# Sequence changes in a minibinder against a Paraburkholderia DUF1795 domain-containing protein

The target is a DUF1795 domain-containing protein from Paraburkholderia, possibly a single domain of it.

Target sequence: MTVQYAMDEGSITLPAGYTDRTVNIFVQEPLTDGLSNLQVARDTARHDETLDEYVDRQIGLLKRKIKGLSIKSRETVVLAGCDADGIEIETRYNSNGKSVYQRQCAILLANGKALIFTATNTVPFTSAQLAIWRRMIDTFIPA

Starting binder, the first template: GEEEVDVYPAMWIPEDGALAVAGVVIIRDEDGEPVAVFTFTLPESEDQDDIERALQEQVDEALREFRAQQ

Computed backbone of the complex, before any changes:
């Protein structure tokens, strides 16, 4: 079985046995007020796993692997671009003596693929930054 | 040097259970204005100490690359 993988520049055909581990990294250029970054990661949920179960498992794994991880919030969100709910979490941890604030939105797609949108900051997110975050995530439309 | 360097890692756990990290390094001048941006992905790792070491290597590489272009 082959898969045609589409990008902005075109598409390629992948033979069986390739797993898409693409991470999109978007950077605001020039860097002004706003979010400096947005990242999209891909994962596969376990068979029959709900989004809530997926997120709980991810939080548990993150707590085990990242010392001192703090969960600042966990909320179900409605995504304006699709009918499925997402789950957003905000976490904080220290890395190499510096604070990292991480905001993530996880979505489960019909094919069992998970998408994880992430923005990070070195200080708490401002309300203006969260508004930008909300607008970006709300534009997501499943294929 | 006078450069300030900020690292913006994003962390998640893919299906194999290893910690995955991707992110951005921003180099700023003494006034705080960004003057260079680098992106990275790290090899997946089982623990935070390996990740922190790898993040520091990304900072060092970004600075090296930036300074070589000056």
């Amino acid at each position: 079985m082959t898969v045609q993988y589409a990008m902005d520049e075109g598409s390629i055909t992948l033979p069986a046995g390739y797993t898409d581990r693409t991470v999109n990294i978007f950077v605001q250029e020039p860097l002004t007020d706003g979010l400096s970054n947005l990242q999209v990661a891909r994962d596969t949920a376990r068979h029959d796993e709900t989004l809530d179960e997926y997120v709980d498992r991810q939080i548990g794994l993150l707590k085990r692997k990242i010392k001192g991880l703090s969960i600042k919030s966990r909320e179900t969100v409605v995504l304006a671009g699709c009918d499925a709910d997402g789950i957003e979490i905000e976490t904080r941890y220290n890395s190499n003596g510096k604070s990292v604030y991480q905001r993530q939105c996880a979505i489960l797609l019909a094919n069992g693929k998970a998408l994880i949108f992430t923005a990070t900051n070195t200080v708490p997110f401002t309300s203006a930054q969260l508004a930008i975050w909300r607008r970006m995530i709300d534009t997501f439309i499943p294929a | 040097g006078e450069e300030e360097v900020d690292v913006y890692p994003a962390m998640w756990i893919p299906e194999d259970g290893a910690l995955a990290v991707a992110g951005v390094v921003i180099i700023r001048d003494e006034d705080g204005e960004p003057v260079a941006v680098f992106t990275f992905t790290l090899p997946e790792s089982e623990d935070q100490d390996d990740i922190e070491r790898a993040l520091q290597e990304q900072v060092d590489e970004a600075l090296r690359e930036f300074r070589a272009q000056q």

All structures and effects on binding are computational judgments drawn from predicted interfaces, not measurements.

(1) The binder mutant A10I/Q48D has much lower predicted affinity than the template. In the template, A10 on strand 1 rests against target T118, while Q48 in the helix contacts target I66 and hydrogen-bonds to the backbone of target K67 and N94. The mutant cannot be placed reliably on the target. Isoleucine may crowd its site, or the shorter aspartate may fail to replace the glutamine's bonds.

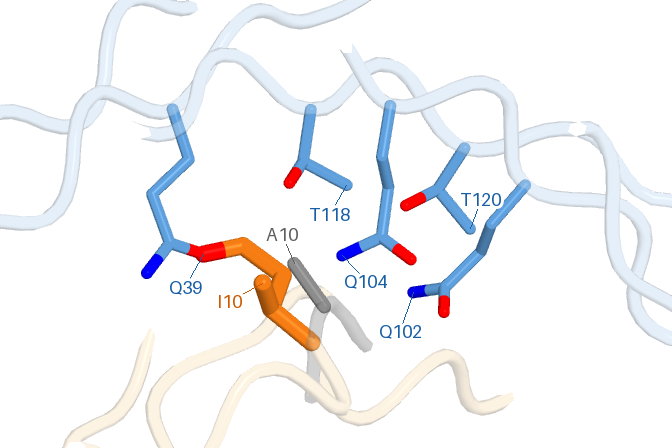
A10I beside target Q39, Q102 and T118, with the old side chain gray, the new one orange and target residues blue. Each close-up shows one of several predicted models, with close polar atoms joined by dashes; the discussion ignores those that don't recur across predictions.

(2) Y8L/P14V is predicted to boost binding greatly and becomes the template. On binder strand 1, leucine keeps the tyrosine's contacts with target T120, N121 and T122, and position 14 still only grazes target D43. Elsewhere, binder D6 gains a salt bridge to target K98, the P9 backbone bonds to target Y93, and W12 reaches target I116. The strand may settle better as a whole, though neither change can be credited alone.

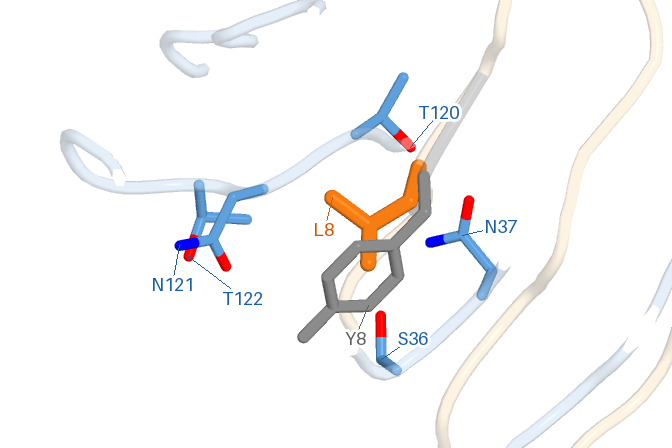
Y8L with target T120, N121 and T122.

(3) M11Y/P34L is disfavored by the calculation. Tyrosine on strand 1 keeps the methionine's contacts with target I66 and Y93 but loses its backbone hydrogen bonds to target Q102 and Q104, perhaps because the rigid ring displaces the strand. Leucine on strand 3 touches target L31 as proline does, although binder I26 loses its own contact there.

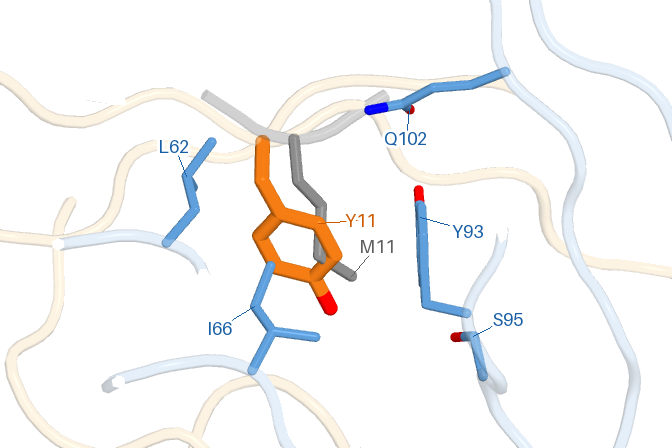
M11Y among target I66, Y93 and Q102.

(4) P9S/V14W is predicted to be very damaging. Binder P9 lies against target V100 and bonds through its backbone to target Y93, whereas serine only brushes target T120. Tryptophan, like valine, scarcely reaches target D43. Between the two changes, binder M11 loses its backbone bonds to target Q102 and Q104, suggesting that strand 1 is less well seated.

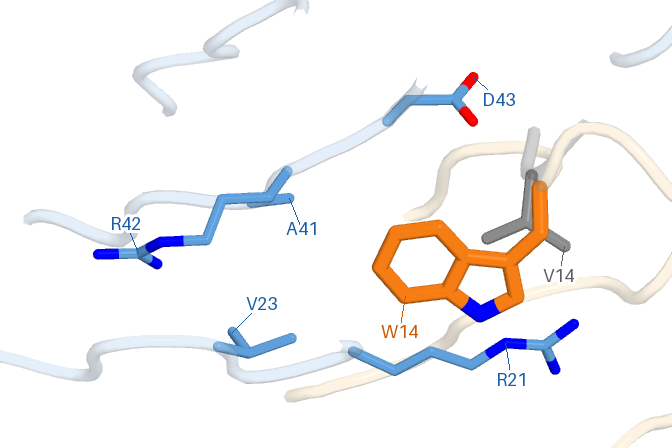
V14W near target R21, V23 and D43.

(5) For V37P/V59L, predicted affinity is much lower. Proline on binder strand 3 stays against target V27 and exchanges target L31 for E29, while position 59 in the helix gives up a marginal contact with target N96. The salt bridge from binder D6 to target K98 also disappears. Proline has no amide hydrogen and may disturb the binder's sheet.

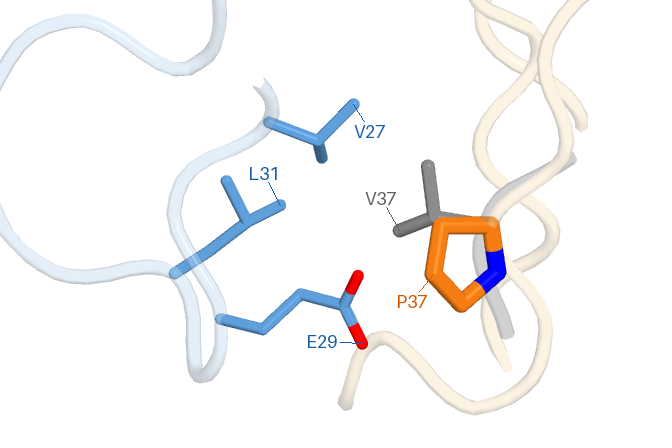
V37P with target V27, E29 and L31.

(6) The calculation strongly disfavors V24I/T41E/E46A. Binder position 24 on strand 2 moves from target N37 to I25 and Q39, and E41 on strand 3 only skims target R21. Alanine at loop position 46 has a backbone bond to target K65 in place of the glutamate's salt bridge. The whole binder shifts and loses strand 1 contacts with target K98, T118 and T122, so the cause is hard to localize.

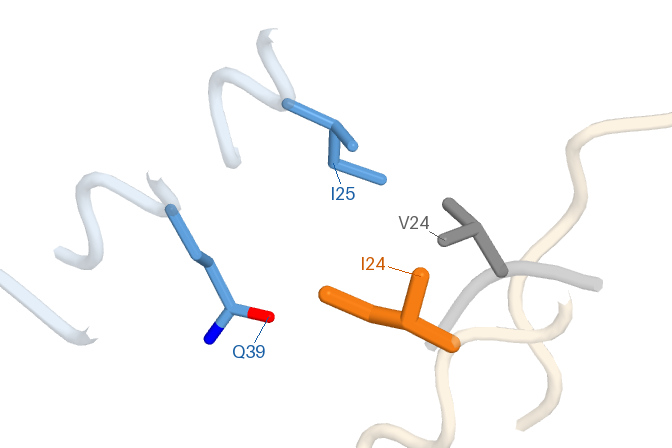
V24I near target I25 and Q39, with the old binder laid onto the new pose.

(7) A10T/P34W/V37K is predicted to be advantageous, and all three changes enter the template. Threonine keeps the alanine's contact with target T118 and adds hydrogen bonds to target Q39 and Q102; a small hydroxyl-bearing side chain plausibly suits these amides. Binder W34 makes no lasting target contact, and K37 lies against target I25 instead of V27 and L31. The backbone bond to target Q102 passes from binder M11 to P9, and the one to target Q104 is lost.

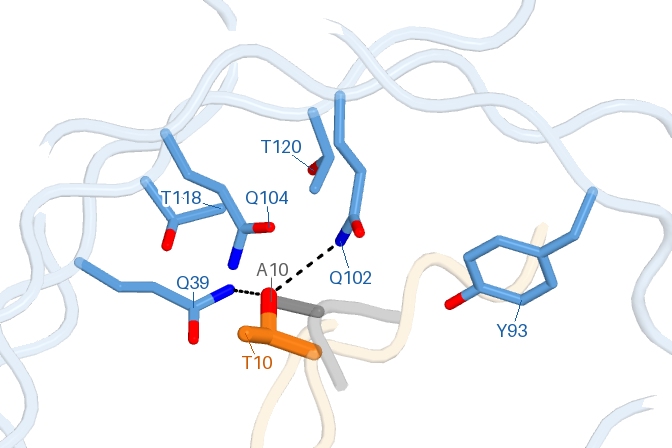
A10T among target Q39, Q102, Q104 and T118.

(8) D6I/L8M is predicted to diminish binding sharply. Uncharged isoleucine cannot keep the aspartate's salt bridge to target K98, and it also leaves target T122. Methionine retains target T120 but trades N121 and T122 for S36. Farther along, binder T10 loses its bond to target Q102, consistent with a loosening that spreads from the start of strand 1.

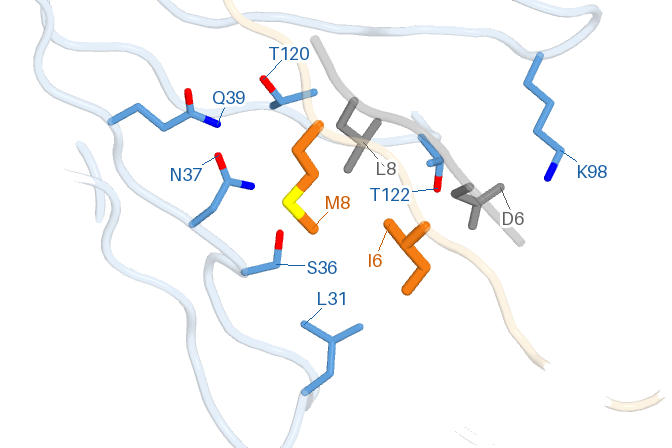
L8M and D6I with target S36, K98, T120 and T122.

(9) D6N/P43I/E52R gives much lower predicted affinity, and no dependable model of the complex emerges. In the template, loop residue P43 and helix residue E52 make only glancing contacts, with target K65 and N94 to N96 respectively. Removing the charge that pairs binder D6 with target K98 is the most evident chemical loss, although the other changes may contribute.

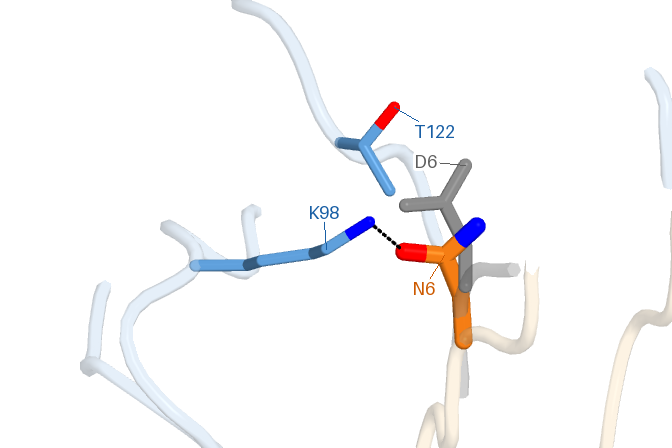
D6N beside target K98 and T122.

(10) T10L/V24Y/K37A is strongly disfavored by the calculation, which finds no convincing placement for the binder. Leucine lacks the hydroxyl that suits target Q39 and Q102, tyrosine adds bulk where valine meets target N37, and alanine removes the long chain lying on target I25. Together with mutant 1, this suggests that binder position 10 accepts larger hydrophobic residues poorly, though neither mutant isolates it.

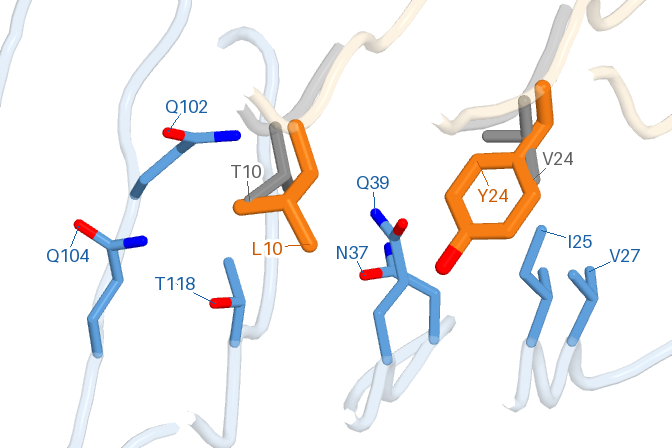
T10L and V24Y near target N37, Q39, Q102 and T118.

(11) Predicted affinity is far lower with D6E/E15I/Q56H. Glutamate at binder position 6 keeps the charge but hydrogen-bonds to target T122 instead of pairing with K98, so side-chain length may matter. Isoleucine at the other end of strand 1 forfeits the salt bridge to target R21, while histidine in the helix preserves a bond to target N96. New salt bridges from binder D16 and E44 to target R21 and R64 apparently do not compensate.

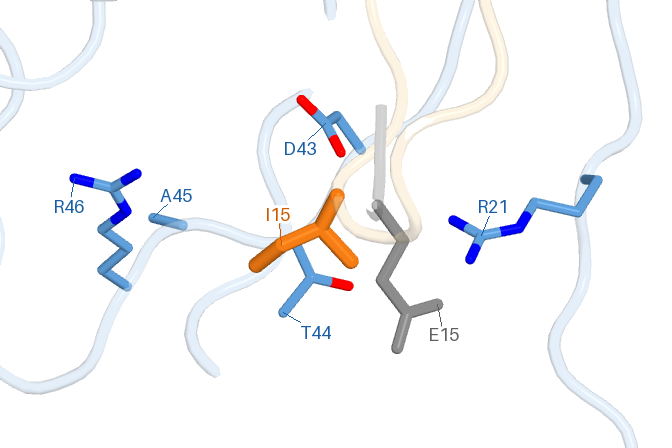
E15I with target R21 and D43.

(12) E15K/E33R/L55V is predicted to be highly damaging. Lysine puts a positive charge near target R21, and the salt bridge gives way to a backbone bond to target D43. Arginine on strand 3 loses the glutamate's contact with target P30 and its bond to the backbone of target L31. Valine in the helix settles against target N96, but the charge reversals probably outweigh that gain.

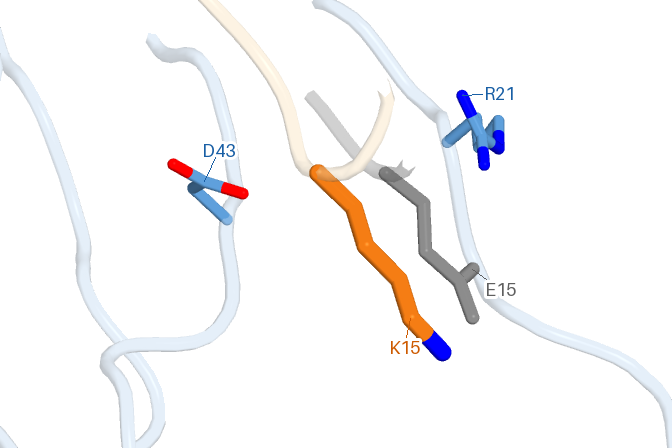
E15K beside target R21 and D43.

(13) L8I/T39A has lower predicted affinity. Isoleucine keeps target T120 but exchanges N121 and T122 for N37, and alanine on strand 3 drops faint contacts with target V23 and I25. The hydrogen bonds from binder P9 to target Y93 and from binder T10 to target Q102 are lost. Branching close to the backbone at position 8 may nudge strand 1 out of place.

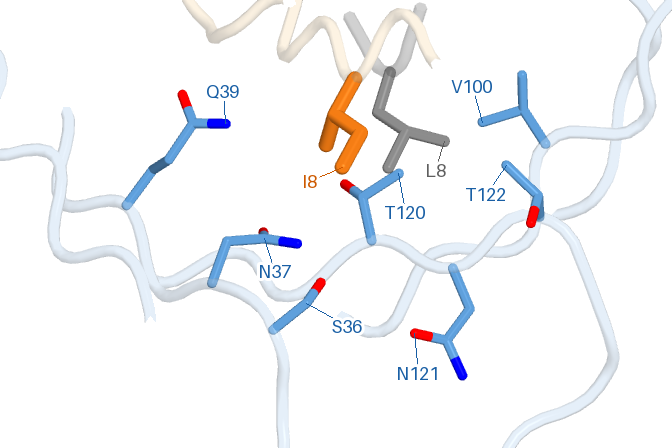
L8I among target N37, T120, N121 and T122.

(14) V7I/V24I/I27V is favored by the calculation and becomes the template. Binder I24 keeps the contact with target N37 and extends to target V27, while binder I26 and E33 gain packing against target L31. Neither I7 nor V27 of the binder engages the target consistently. Better coverage of this hydrophobic patch is a plausible reason, but V24I also occurs in mutant 6, so any benefit from it can be outweighed or depends on context.

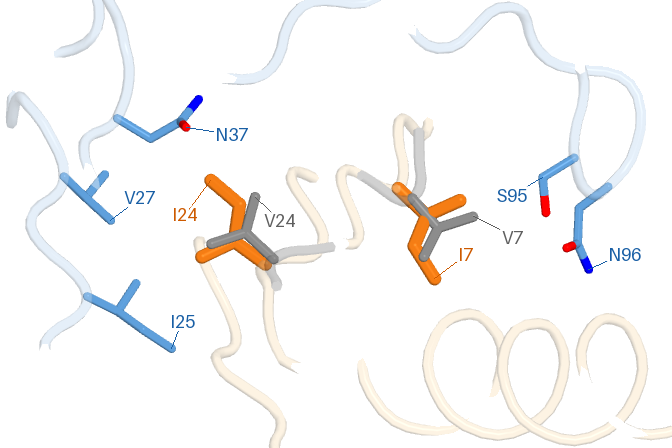
V24I and V7I with target V27, N37, S95 and N96.

(15) T10A/E33T is predicted to diminish binding. Alanine still touches target T118 but cannot hydrogen-bond to target Q39 and Q102. Threonine at binder position 33 stays against target L31 without the glutamate's bond to its backbone. The result agrees with mutant 7 in suggesting a useful hydroxyl at position 10, although both changes here remove hydrogen bonds.

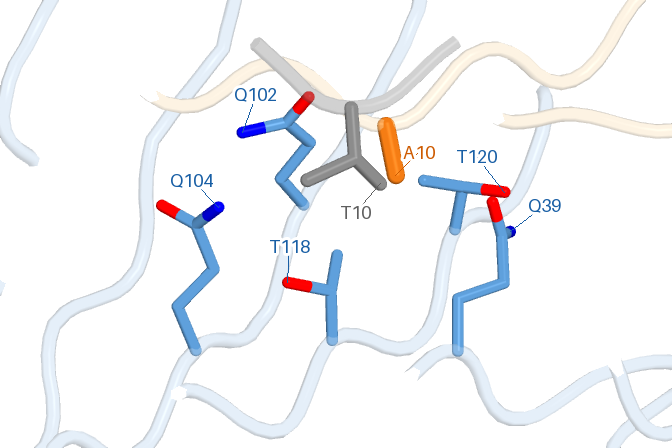
T10A near target Q39, Q102 and T118.

(16) With L8E/I24L/Q56K, predicted affinity is much lower. Glutamate leaves target N121 but touches T120 and T122 and hydrogen-bonds to S36 and N37. Binder L24 keeps the isoleucine's partners and adds target I25, and position 56 remains at the fringe of target N96. These contacts do not readily explain the result; the cost of partly burying a charge at position 8 is one possibility.

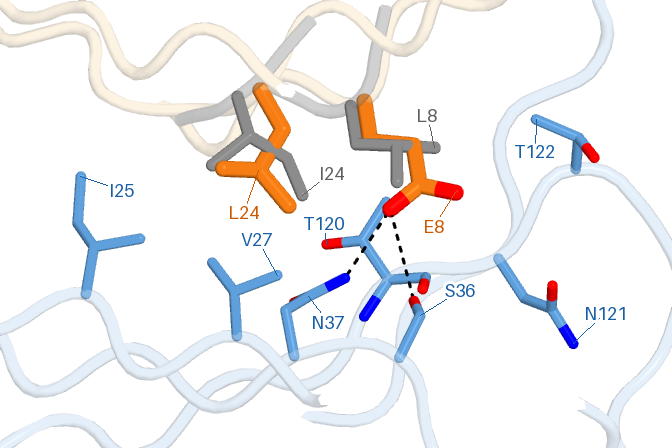
L8E and I24L with target I25, V27, S36, N37 and T120.

(17) L8W/K37R/Q48V is predicted to be tolerated, with essentially no net effect, and the template is retained. Tryptophan keeps target T120, loses N121 and spreads onto L31, N37 and T122. Arginine lies on target I25 as lysine does. Valine touches target K65 in place of the glutamine's contacts with I66 and the K67 backbone. Gains and losses may cancel, and binder position 8 appears to have room for a large ring.

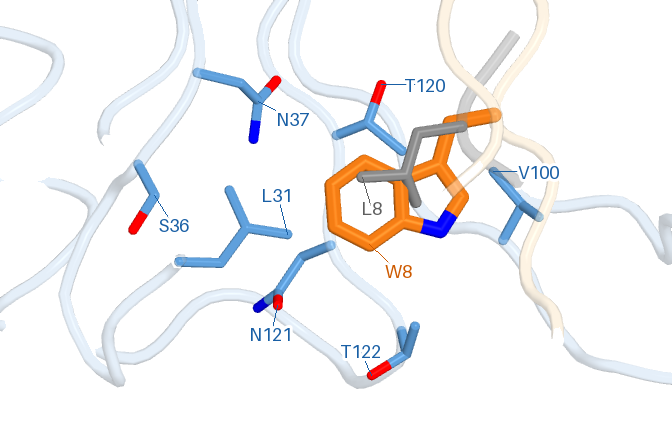
L8W among target L31, N37, T120 and T122.

(18) P9I/E52K is predicted to be severely damaging, and the binder's position on the target becomes uncertain. In the template, the P9 backbone bonds to target Q102, while E52 rests on target N96 and bonds to it through the backbone. As in mutant 4, removing proline may alter a strand shape that fits the target, though the charge reversal in the helix could also be responsible.

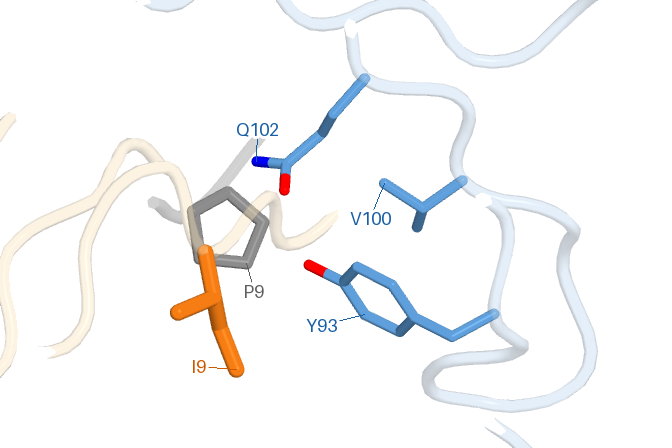
P9I beside target Y93, V100 and Q102.

The best design overall is mutant 14, which carries V7I/Y8L/A10T/P14V/V24I/I27V/P34W/V37K relative to the starting binder. Its predicted affinity is much higher than at the start, and its interface is modelled with confidence.

Final binder sequence: GEEEVDILPTMWIVEDGALAVAGIVIVRDEDGEWVAKFTFTLPESEDQDDIERALQEQVDEALREFRAQQ

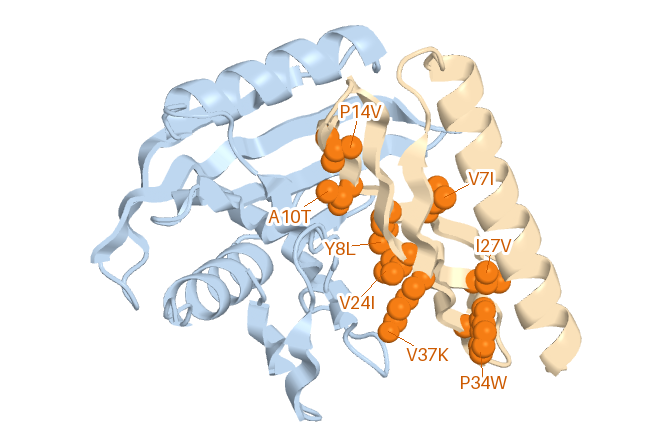
The final complex, with the target pale blue, the binder pale orange and side chains that differ from the start as orange spheres.

The predictions favor a binder anchored by strand 1, although each positional preference is inferred from combined changes. They point to aspartate at position 6 and glutamate at 15, pairing with target K98 and R21. Between these, they favor leucine at 8 against target T120 and N121, proline at 9, and a small hydrogen-bonding threonine at 10 facing target Q39 and Q102. Binder M11, W12 and I13 supply hydrophobic contact with target I66, V23, A41, L61 and L62. On the neighboring strands, the favored design has aliphatic residues at 24 and 26 over target V27 and L31, glutamate at 33 for the backbone of target L31, and a long side chain at 37 along target I25. Its loop and helix add contacts with target K65 to K67 and N96. The calculation disfavors mutants that replace the acids at 6 or 15, remove proline 9, or put larger hydrophobic residues at 10, tyrosine at 11 or proline at 37. At position 8, mutants with glutamate, methionine or isoleucine are disfavored, whereas the one with tryptophan is tolerated.